Our target was the GTP-binding nuclear protein from Aspergillus.

Here is its sequence: MSVPLRRLKVVLLGDAGVGKTSYMQRYARREFLGVYEPSYNAKFQSIRVQFTEGLVVFDIWDIPPDVPCDELIQGCDGAILMFDTTIPSTYESIPRHYATMLPILGCHDRVPIPVVVCGNNCGSPRRVVHPPMITFHREKGLQYYDFSVRELYNFHKPLKFLAWRVFGREMEYAFEPDVGEKLERERR

And here is the minibinder we started from: MSKEEERKKANKVIRIILDGGDGNLTNEEIAKIIKEEAKKEGVKVKVKGKEIILSSKKGFQIILKVSNIKEEELKYYLKLIFKQMKKN

Predicted structure:
């Protein structure tokens, strides 16, 4: 078992039901179950990723809203903010999720860590939050990806981005983690 | 929001699932480690099946389900958890 180059603490924020649990379950179970159950617990999952540069361990904390877990969030190296492109209110919540990090990290306007915004279910025929409507990331200097946990579209890009920003150079997967098989796009 | 007054009024219980991904500690070993670390911090521990209940003197509780974790990882995360319990 190799020694990691670094262990990165990552917080995963977003409204219940946007796909945070499914995202973590893909890495933990190497499958997509097709059934969503909202998580009301804080969840921690350690994810080991082999880059050609070395092993990186991502300690991902899924923090549901209204849970007083400030100490669990402090000192994080990066953040993922997830919304569901089929549910507009979950995008409208993204500025609020971003803002919750400010006092915890001792900041007023911008956090000093890399942040990536992910629009889940981007290939769904029920999509209603389209690219021209997605602008918050430009305002705060954040990265954005359309992505899909179900279809594995851009699925590995958020962690690669966070590693790139932390190490100061592009990181290449030696092997993408086994996260199971992609599923076909949902029918209407 | 972690304002002390609001936390004391709103919620005295937090549930946390810890999954390290590749550790092989047994439930007995996990409970032993948690009891040892909690003793250092004055935190009460009760084991109920696969759940481990941590209680502060003020009555704040964290309920843990722990799996697939290495000893060093568990100790690291327990430090964060105990710090949160003391803040609450």
């Amino acid at each position: 078992m190799s020694v990691p180059l670094r262990r990165l603490k990552v917080v995963l924020l977003g409204d219940a039901g946007v796909g945070k649990t499914s995202y973590m379950q893909r890495y933990a179970r190497r499958e997509f179950l097709g059934v969503y159950e909202p998580s009301y617990n804080a969840k921690f999952q350690s994810i080991r990723v082999q880059f050609t540069e070395g092993l990186v361990v991502f300690d991902i904390w899924d923090i549901p809203p209204d849970v007083p877990c400030d100490e669990l969030i402090q000192g994080c190296d990066g953040a993922i903010l997830m919304f569901d492109t089929t549910i507009p209110s979950t995008y409208e919540s993204i500025p609020r999720h971003y803002a919750t990090m400010l006092p915890i990290l001792g900041c007023h306007d911008r956090v000093p860590i890399p942040v990536v915004v992910c629009g889940n279910n981007c290939g769904s025929p029920r999509r209603v939050v389209h690219p021209p409507m997605i602008t918050f990331h430009r305002e705060k200097g954040l990265q954005y990806y359309d992505f899909s946990v179900r279809e594995l579209y851009n699925f590995h890009k958020p962690l690669k981005f966070l590693a790139w920003r932390v190490f100061g150079r592009e990181m290449e997967y030696a092997f993408e983690p086994d996260v199971g098989e992609k599923l076909e796009r949902e029918r209407r | 929001m972690s304002k002390e007054e609001e936390r004391k009024k709103a919620n005295k219980v937090i549930r946390i699932i810890l999954d390290g991904g590749d550790g092989n500690l047994t439930n007995e070993e996990i409970a032993k480690i948690i009891k040892e670390e909690a003793k250092k911090e004055g935190v009460k521990v009760k084991v109920k099946g696969k759940e481990i209940i941590l209680s502060s003197k003020k009555g704040f509780q964290i309920i843990l389900k722990v799996s697939n974790i290495k000893e060093e990882e568990l100790k690291y995360y327990l430090k964060l958890i105990f710090k949160q319990m003391k803040k609450n």

Every structure and change in binding that follows was computed, and none was measured.

## Mutant 1: G20L

We began with G20L, in a binder loop where the glycine backbone hydrogen-bonded to target S46. The mutant came out behind the starting design in the prediction. It could not be placed reliably on the target, so we had no new contacts to read. Perhaps this loop needed glycine's small size or its unusual backbone freedom.

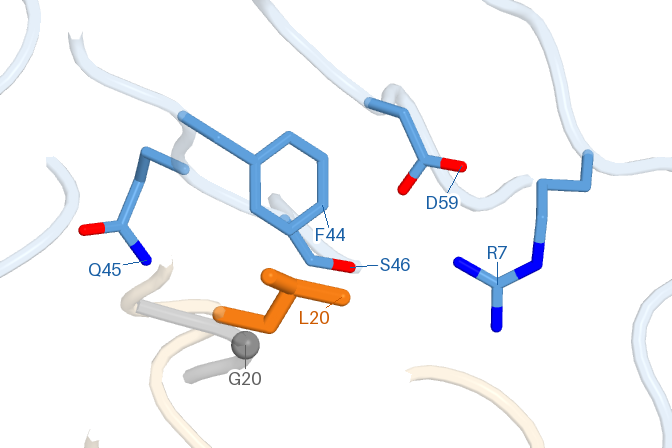
G20L laid onto the earlier pose, with the old residue in gray, the new one in orange, and target residues including Q45 and S46 in blue. Here and below, any dashes link polar atoms that lie close in one sampled model; the text counts only contacts that most of the models share.

## Mutant 2: Q84H

Next came Q84H, in the binder's third helix. The glutamine hydrogen-bonded to the backbone of target P68, D70 and E71 and rested against C69 and E71.

The result was a predicted loss. Histidine bonded to P68 and E71 but no longer reached D70, and binder K83 lost its salt bridge to target E71. Glutamine's flexible amide probably matched this stretch of backbone better than a rigid ring could.

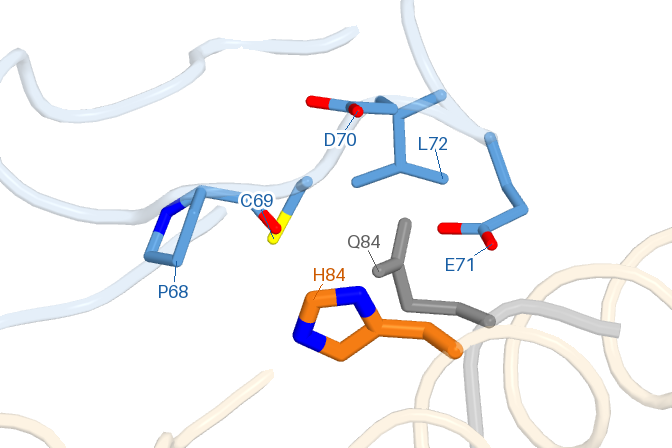
Q84H beside target P68, D70 and E71.

## Mutant 3: I17L, K87D, N88G

Here I17L, K87D and N88G came together. Binder I17, in the first strand, paired its backbone with target A42 and F44 and touched K43. Near the binder's end, K87 formed salt bridges with target D70 and E71, while N88 grazed target P68.

The combination was predicted to be harmful. Leucine preserved the strand contacts, but D87 and G88 had no lasting hold on the target, and binder Q84 let go of target C69 and D70. An acid facing an acidic patch was a plausible cause, though no mutation was tested alone.

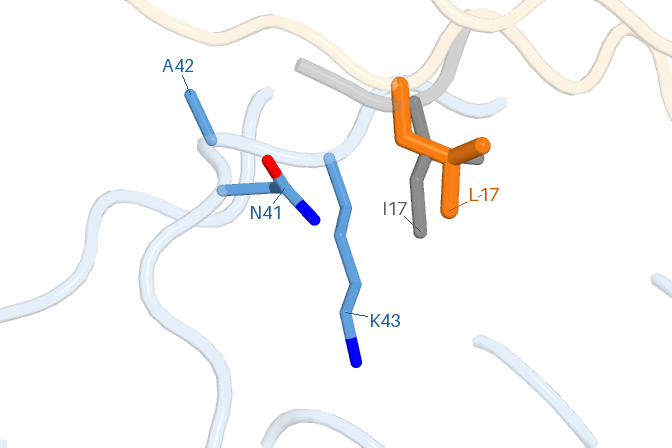
I17L with target N41, A42 and K43.

## Mutant 4: I17W, G21L, Y77A

Still on the starting design, we tried I17W, G21L and Y77A. Binder I17 lay against target K43, and loop residue G21 only brushed target Q45 and S46. Y77, in the third helix, sat against target F44, D59 and W61 and hydrogen-bonded to D59.

This mutant came out ahead in the prediction and became the best design so far, with all three mutations carried forward. W17 kept the strand pairing and added target Y40, L21 reached target A28 and R48, and A77 still touched F44 and W61. Binder D19 also gained a salt bridge to target R29. Added nonpolar contact or relief of crowding could have helped, but this mutant could not separate them.

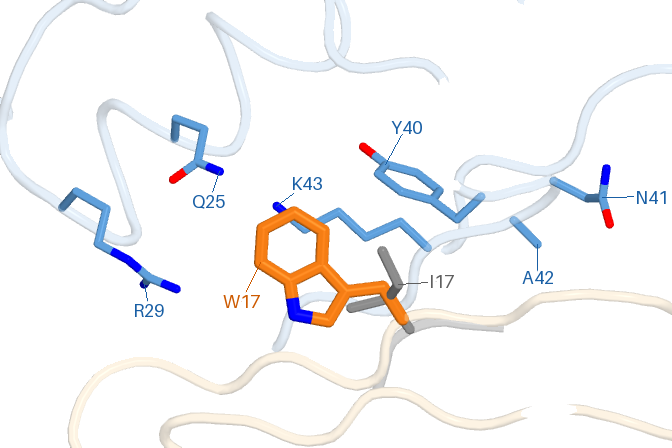
I17W among target Y40, A42 and K43.

## Mutant 5: K83Y

K83Y replaced a third-helix lysine that formed a salt bridge with target E71. It was predicted to be tolerated, without a gain, so we kept lysine. Tyrosine still leaned on E71, which suggested that this particular charge pair was dispensable.

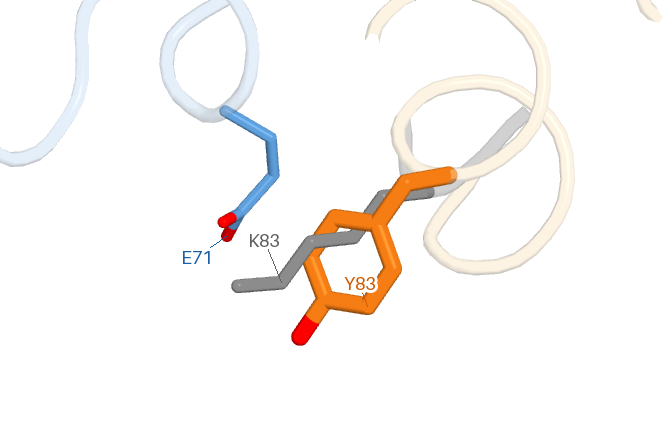
K83Y next to target E71.

## Mutant 6: W17Q

What about W17Q? The tryptophan lay against target Y40 and K43, its backbone paired with A42 and F44.

The prediction was essentially level, and W17 stayed. Glutamine gave up Y40 but held K43 and the backbone bonds. The strand pairing therefore seemed to matter more here than the large ring.

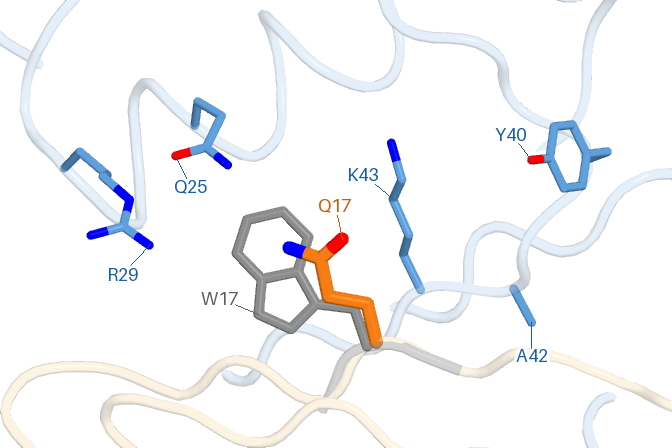
W17Q with target Y40, A42 and K43.

## Mutant 7: E72Y

Back in the third helix, E72Y removed a glutamate that formed a salt bridge with target R48. This was predicted to be harmless but no improvement, and it was not kept. Tyrosine hydrogen-bonded to R48 and lay against target R7, possibly making up for the lost charge.

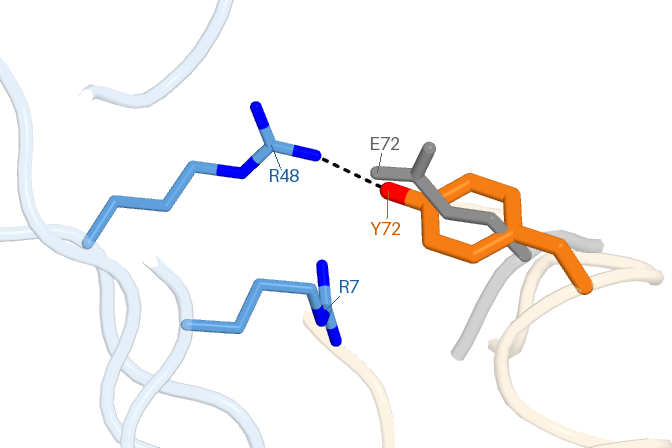
E72Y near target R7 and R48.

## Mutant 8: R15A, D19A, G20L

Then came R15A, D19A and G20L, along the first strand and its following loop. R15 touched target Y40 and paired with the backbone of N41 and A42. D19 formed salt bridges with target R29 and K43 and paired with F44 and S46, while the G20 backbone bonded to target Q45.

Together they were predicted to be damaging. All three new residues made only glancing contact, so the strand had apparently loosened at both ends. Since G20L had already been a predicted loss alone, we could not tell what the alanines cost.

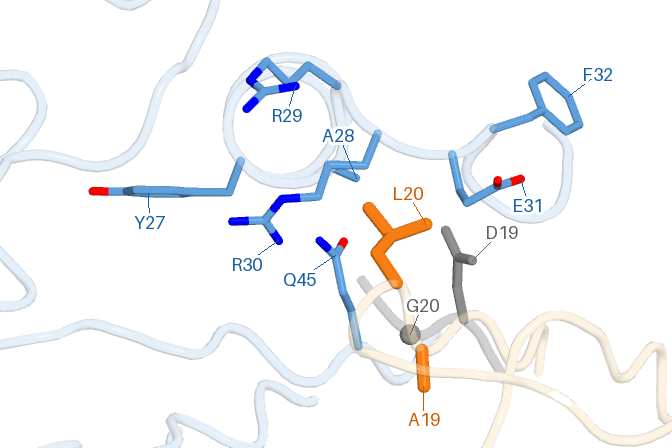
D19A and G20L with target A28, R29, R30 and Q45.

## Mutant 9: R15L, Y76K, K83Y

This mutant combined R15L, Y76K and K83Y. Binder R15 ran alongside target Y40, N41 and A42. In the third helix, Y76 rested on target F44 and D59, and K83 paired with target E71.

It fell behind the best design so far in the prediction. The binder shifted, with L15 now pairing with target S39 and N41, and Y83 meeting V67 and P68. K76 touched target W61 and L72 but sat near the like charge of K9. That repulsion, or the missing aromatic ring, may have contributed, though the effect of R15L could not be separated out.

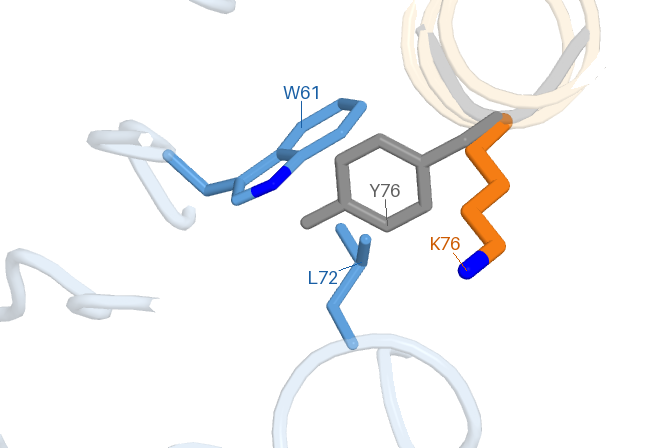
Y76K near target W61 and L72, with the old binder laid onto the new pose.

## Mutant 10: L80N

L80N changed a third-helix leucine lying against target K9 and W61. Predicted binding hardly moved, so leucine remained. Asparagine kept the W61 contact and hydrogen-bonded to K9, suggesting that a polar side chain could fit here if it found a partner.

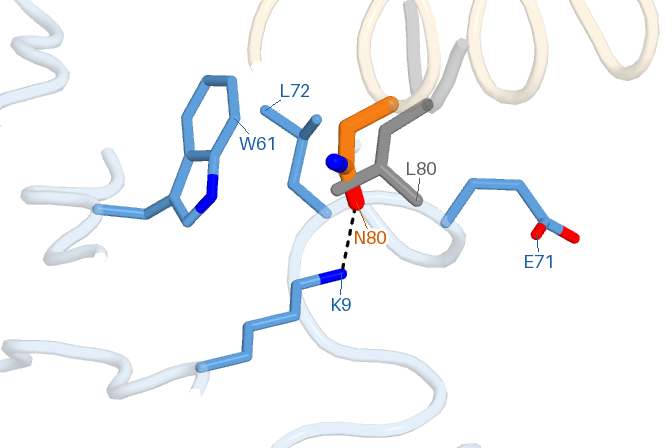
L80N beside target K9 and W61.

## Mutant 11: I14L, I16Y, I81F

Three isoleucines changed in I14L, I16Y and I81F. In the first strand, I14 nestled against target V67, P68 and C69, and I16 against A42. In the third helix, I81 skimmed target W61 and L72.

The predicted loss was large. L14 retained only V67, while Y16 reached W61 and L72, and F81 also met W61. Binder A77 lost touch with target F44. The new rings may have crowded the space around W61, or leucine may have fitted the target loop poorly.

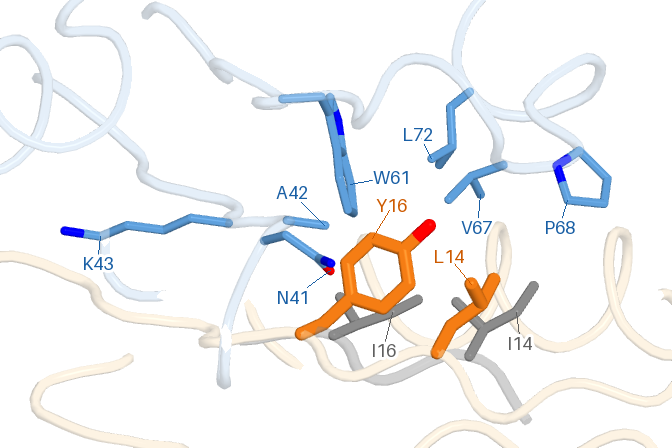
I16Y and I14L among target A42, W61, V67 and L72.

## Mutant 12: G20L, L21G, Y76K

We next tried G20L, L21G and Y76K. The G20 backbone bonded to target Q45, L21 touched target A28 and R48, and Y76 covered target F44 and D59.

This mutant came out far behind in the prediction. No reliable bound arrangement emerged, so contacts could not explain it. Both G20L and Y76K had appeared in earlier predicted losses, but their shares here remained unknown.

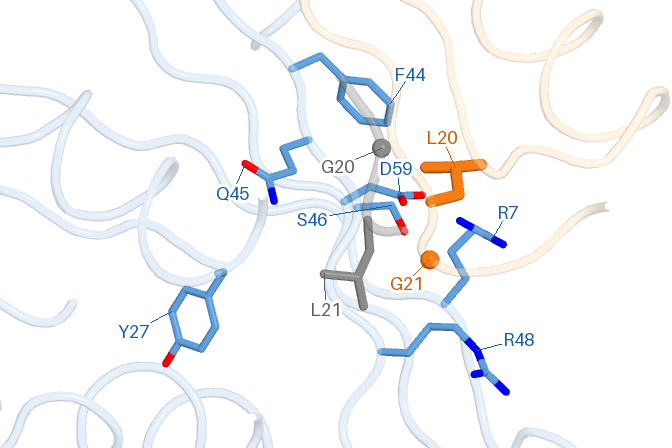
G20L and L21G with target Q45, S46 and R48.

## Mutant 13: E73D

E73D shortened a third-helix acid by one carbon. In the best design so far, the glutamate touched and hydrogen-bonded to target S46.

The change was predicted to be strongly advantageous, and we carried it forward. Aspartate stayed against S46 and formed salt bridges with target R7 and R48, despite lying near the negative D59. Binder L21 and D22 also engaged target R30, and binder Y76 reached R7. The shorter side chain probably held the same charge in a better place for the arginines.

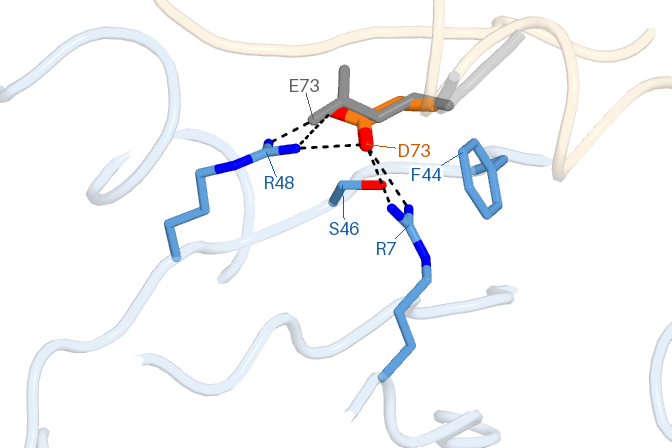
E73D with target R7, S46 and R48.

## Mutant 14: A77Y

On that new background, A77Y restored the original tyrosine where alanine touched target F44 and W61. The mutation was predicted to be very harmful, and alanine stayed.

Tyrosine contacted the same aromatic residues and regained its hydrogen bond to target D59. In the binder's strand, however, I16 lost target A42 and D19 lost its salt bridge to K43. The bulky ring may have kept helix and strand from seating together. Here, at least with D73 present, the predicted preference for alanine was isolated.

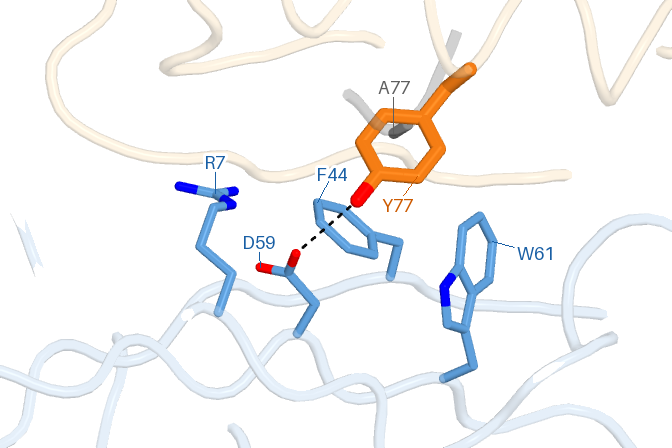
A77Y against target F44, D59 and W61.

## Mutant 15: D19E, D22P, L80D

This mutant carried D19E, D22P and L80D. Binder D19 formed salt bridges with target R29 and K43, loop residue D22 paired with target R30, and L80 touched target W61.

It drew level in the prediction and was not adopted. E19 kept its salt bridges, P22 lost the link to R30, and D80 gained a salt bridge to target K9 and a hydrogen bond to W61. Gains and losses may simply have cancelled.

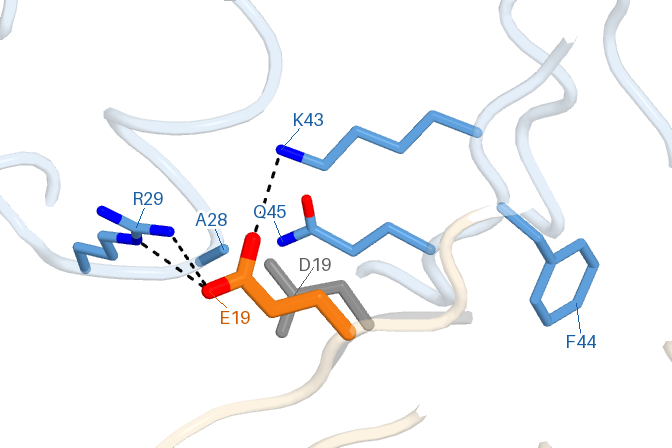
D19E near target A28, R29 and K43.

## What the predictions favored

The best design overall was mutant 13, which carried I17W, G21L, E73D and Y77A and came out far ahead of the start in the prediction, with a confidently modelled interface.

Here is its sequence: MSKEEERKKANKVIRIWLDGLDGNLTNEEIAKIIKEEAKKEGVKVKVKGKEIILSSKKGFQIILKVSNIKEEDLKYALKLIFKQMKKN

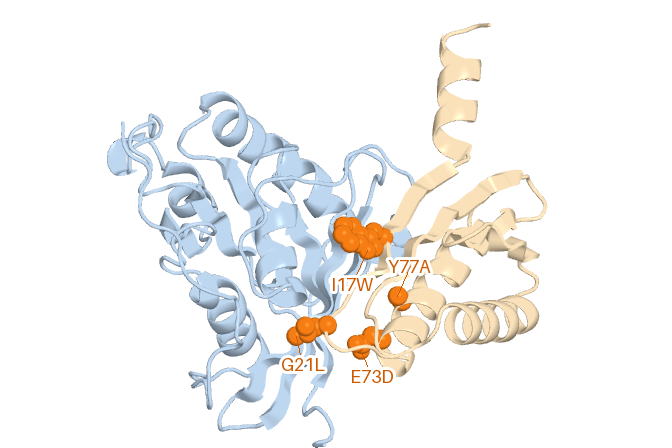
The whole final complex, with the target in pale blue, the binder in pale orange and the mutated side chains as orange spheres.

So what did this target want? The predictions favored a binder strand, from position 15 to 19, paired with the target backbone at N41, A42 and F44. Isoleucines at binder 14 and 16 and an acid at 19, facing target R29 and K43, suited that arrangement, although those positions changed only in combinations. Position 17 accepted either tryptophan or glutamine.

In the third helix, the clearest preferences were aspartate at 73 for target R7 and R48, a small alanine at 77 against F44 and W61, and glutamine at 84 for the backbone around P68 to E71. Binder positions 72, 80 and 83 were more forgiving.

The predictions argued against leucine in place of binder G20, tyrosine at 77 and histidine at 84. Less certainly, since the evidence came from combined mutations, they favored keeping tyrosine over lysine at 76, avoiding an acid at 87, and not adding aromatic rings at both 16 and 81.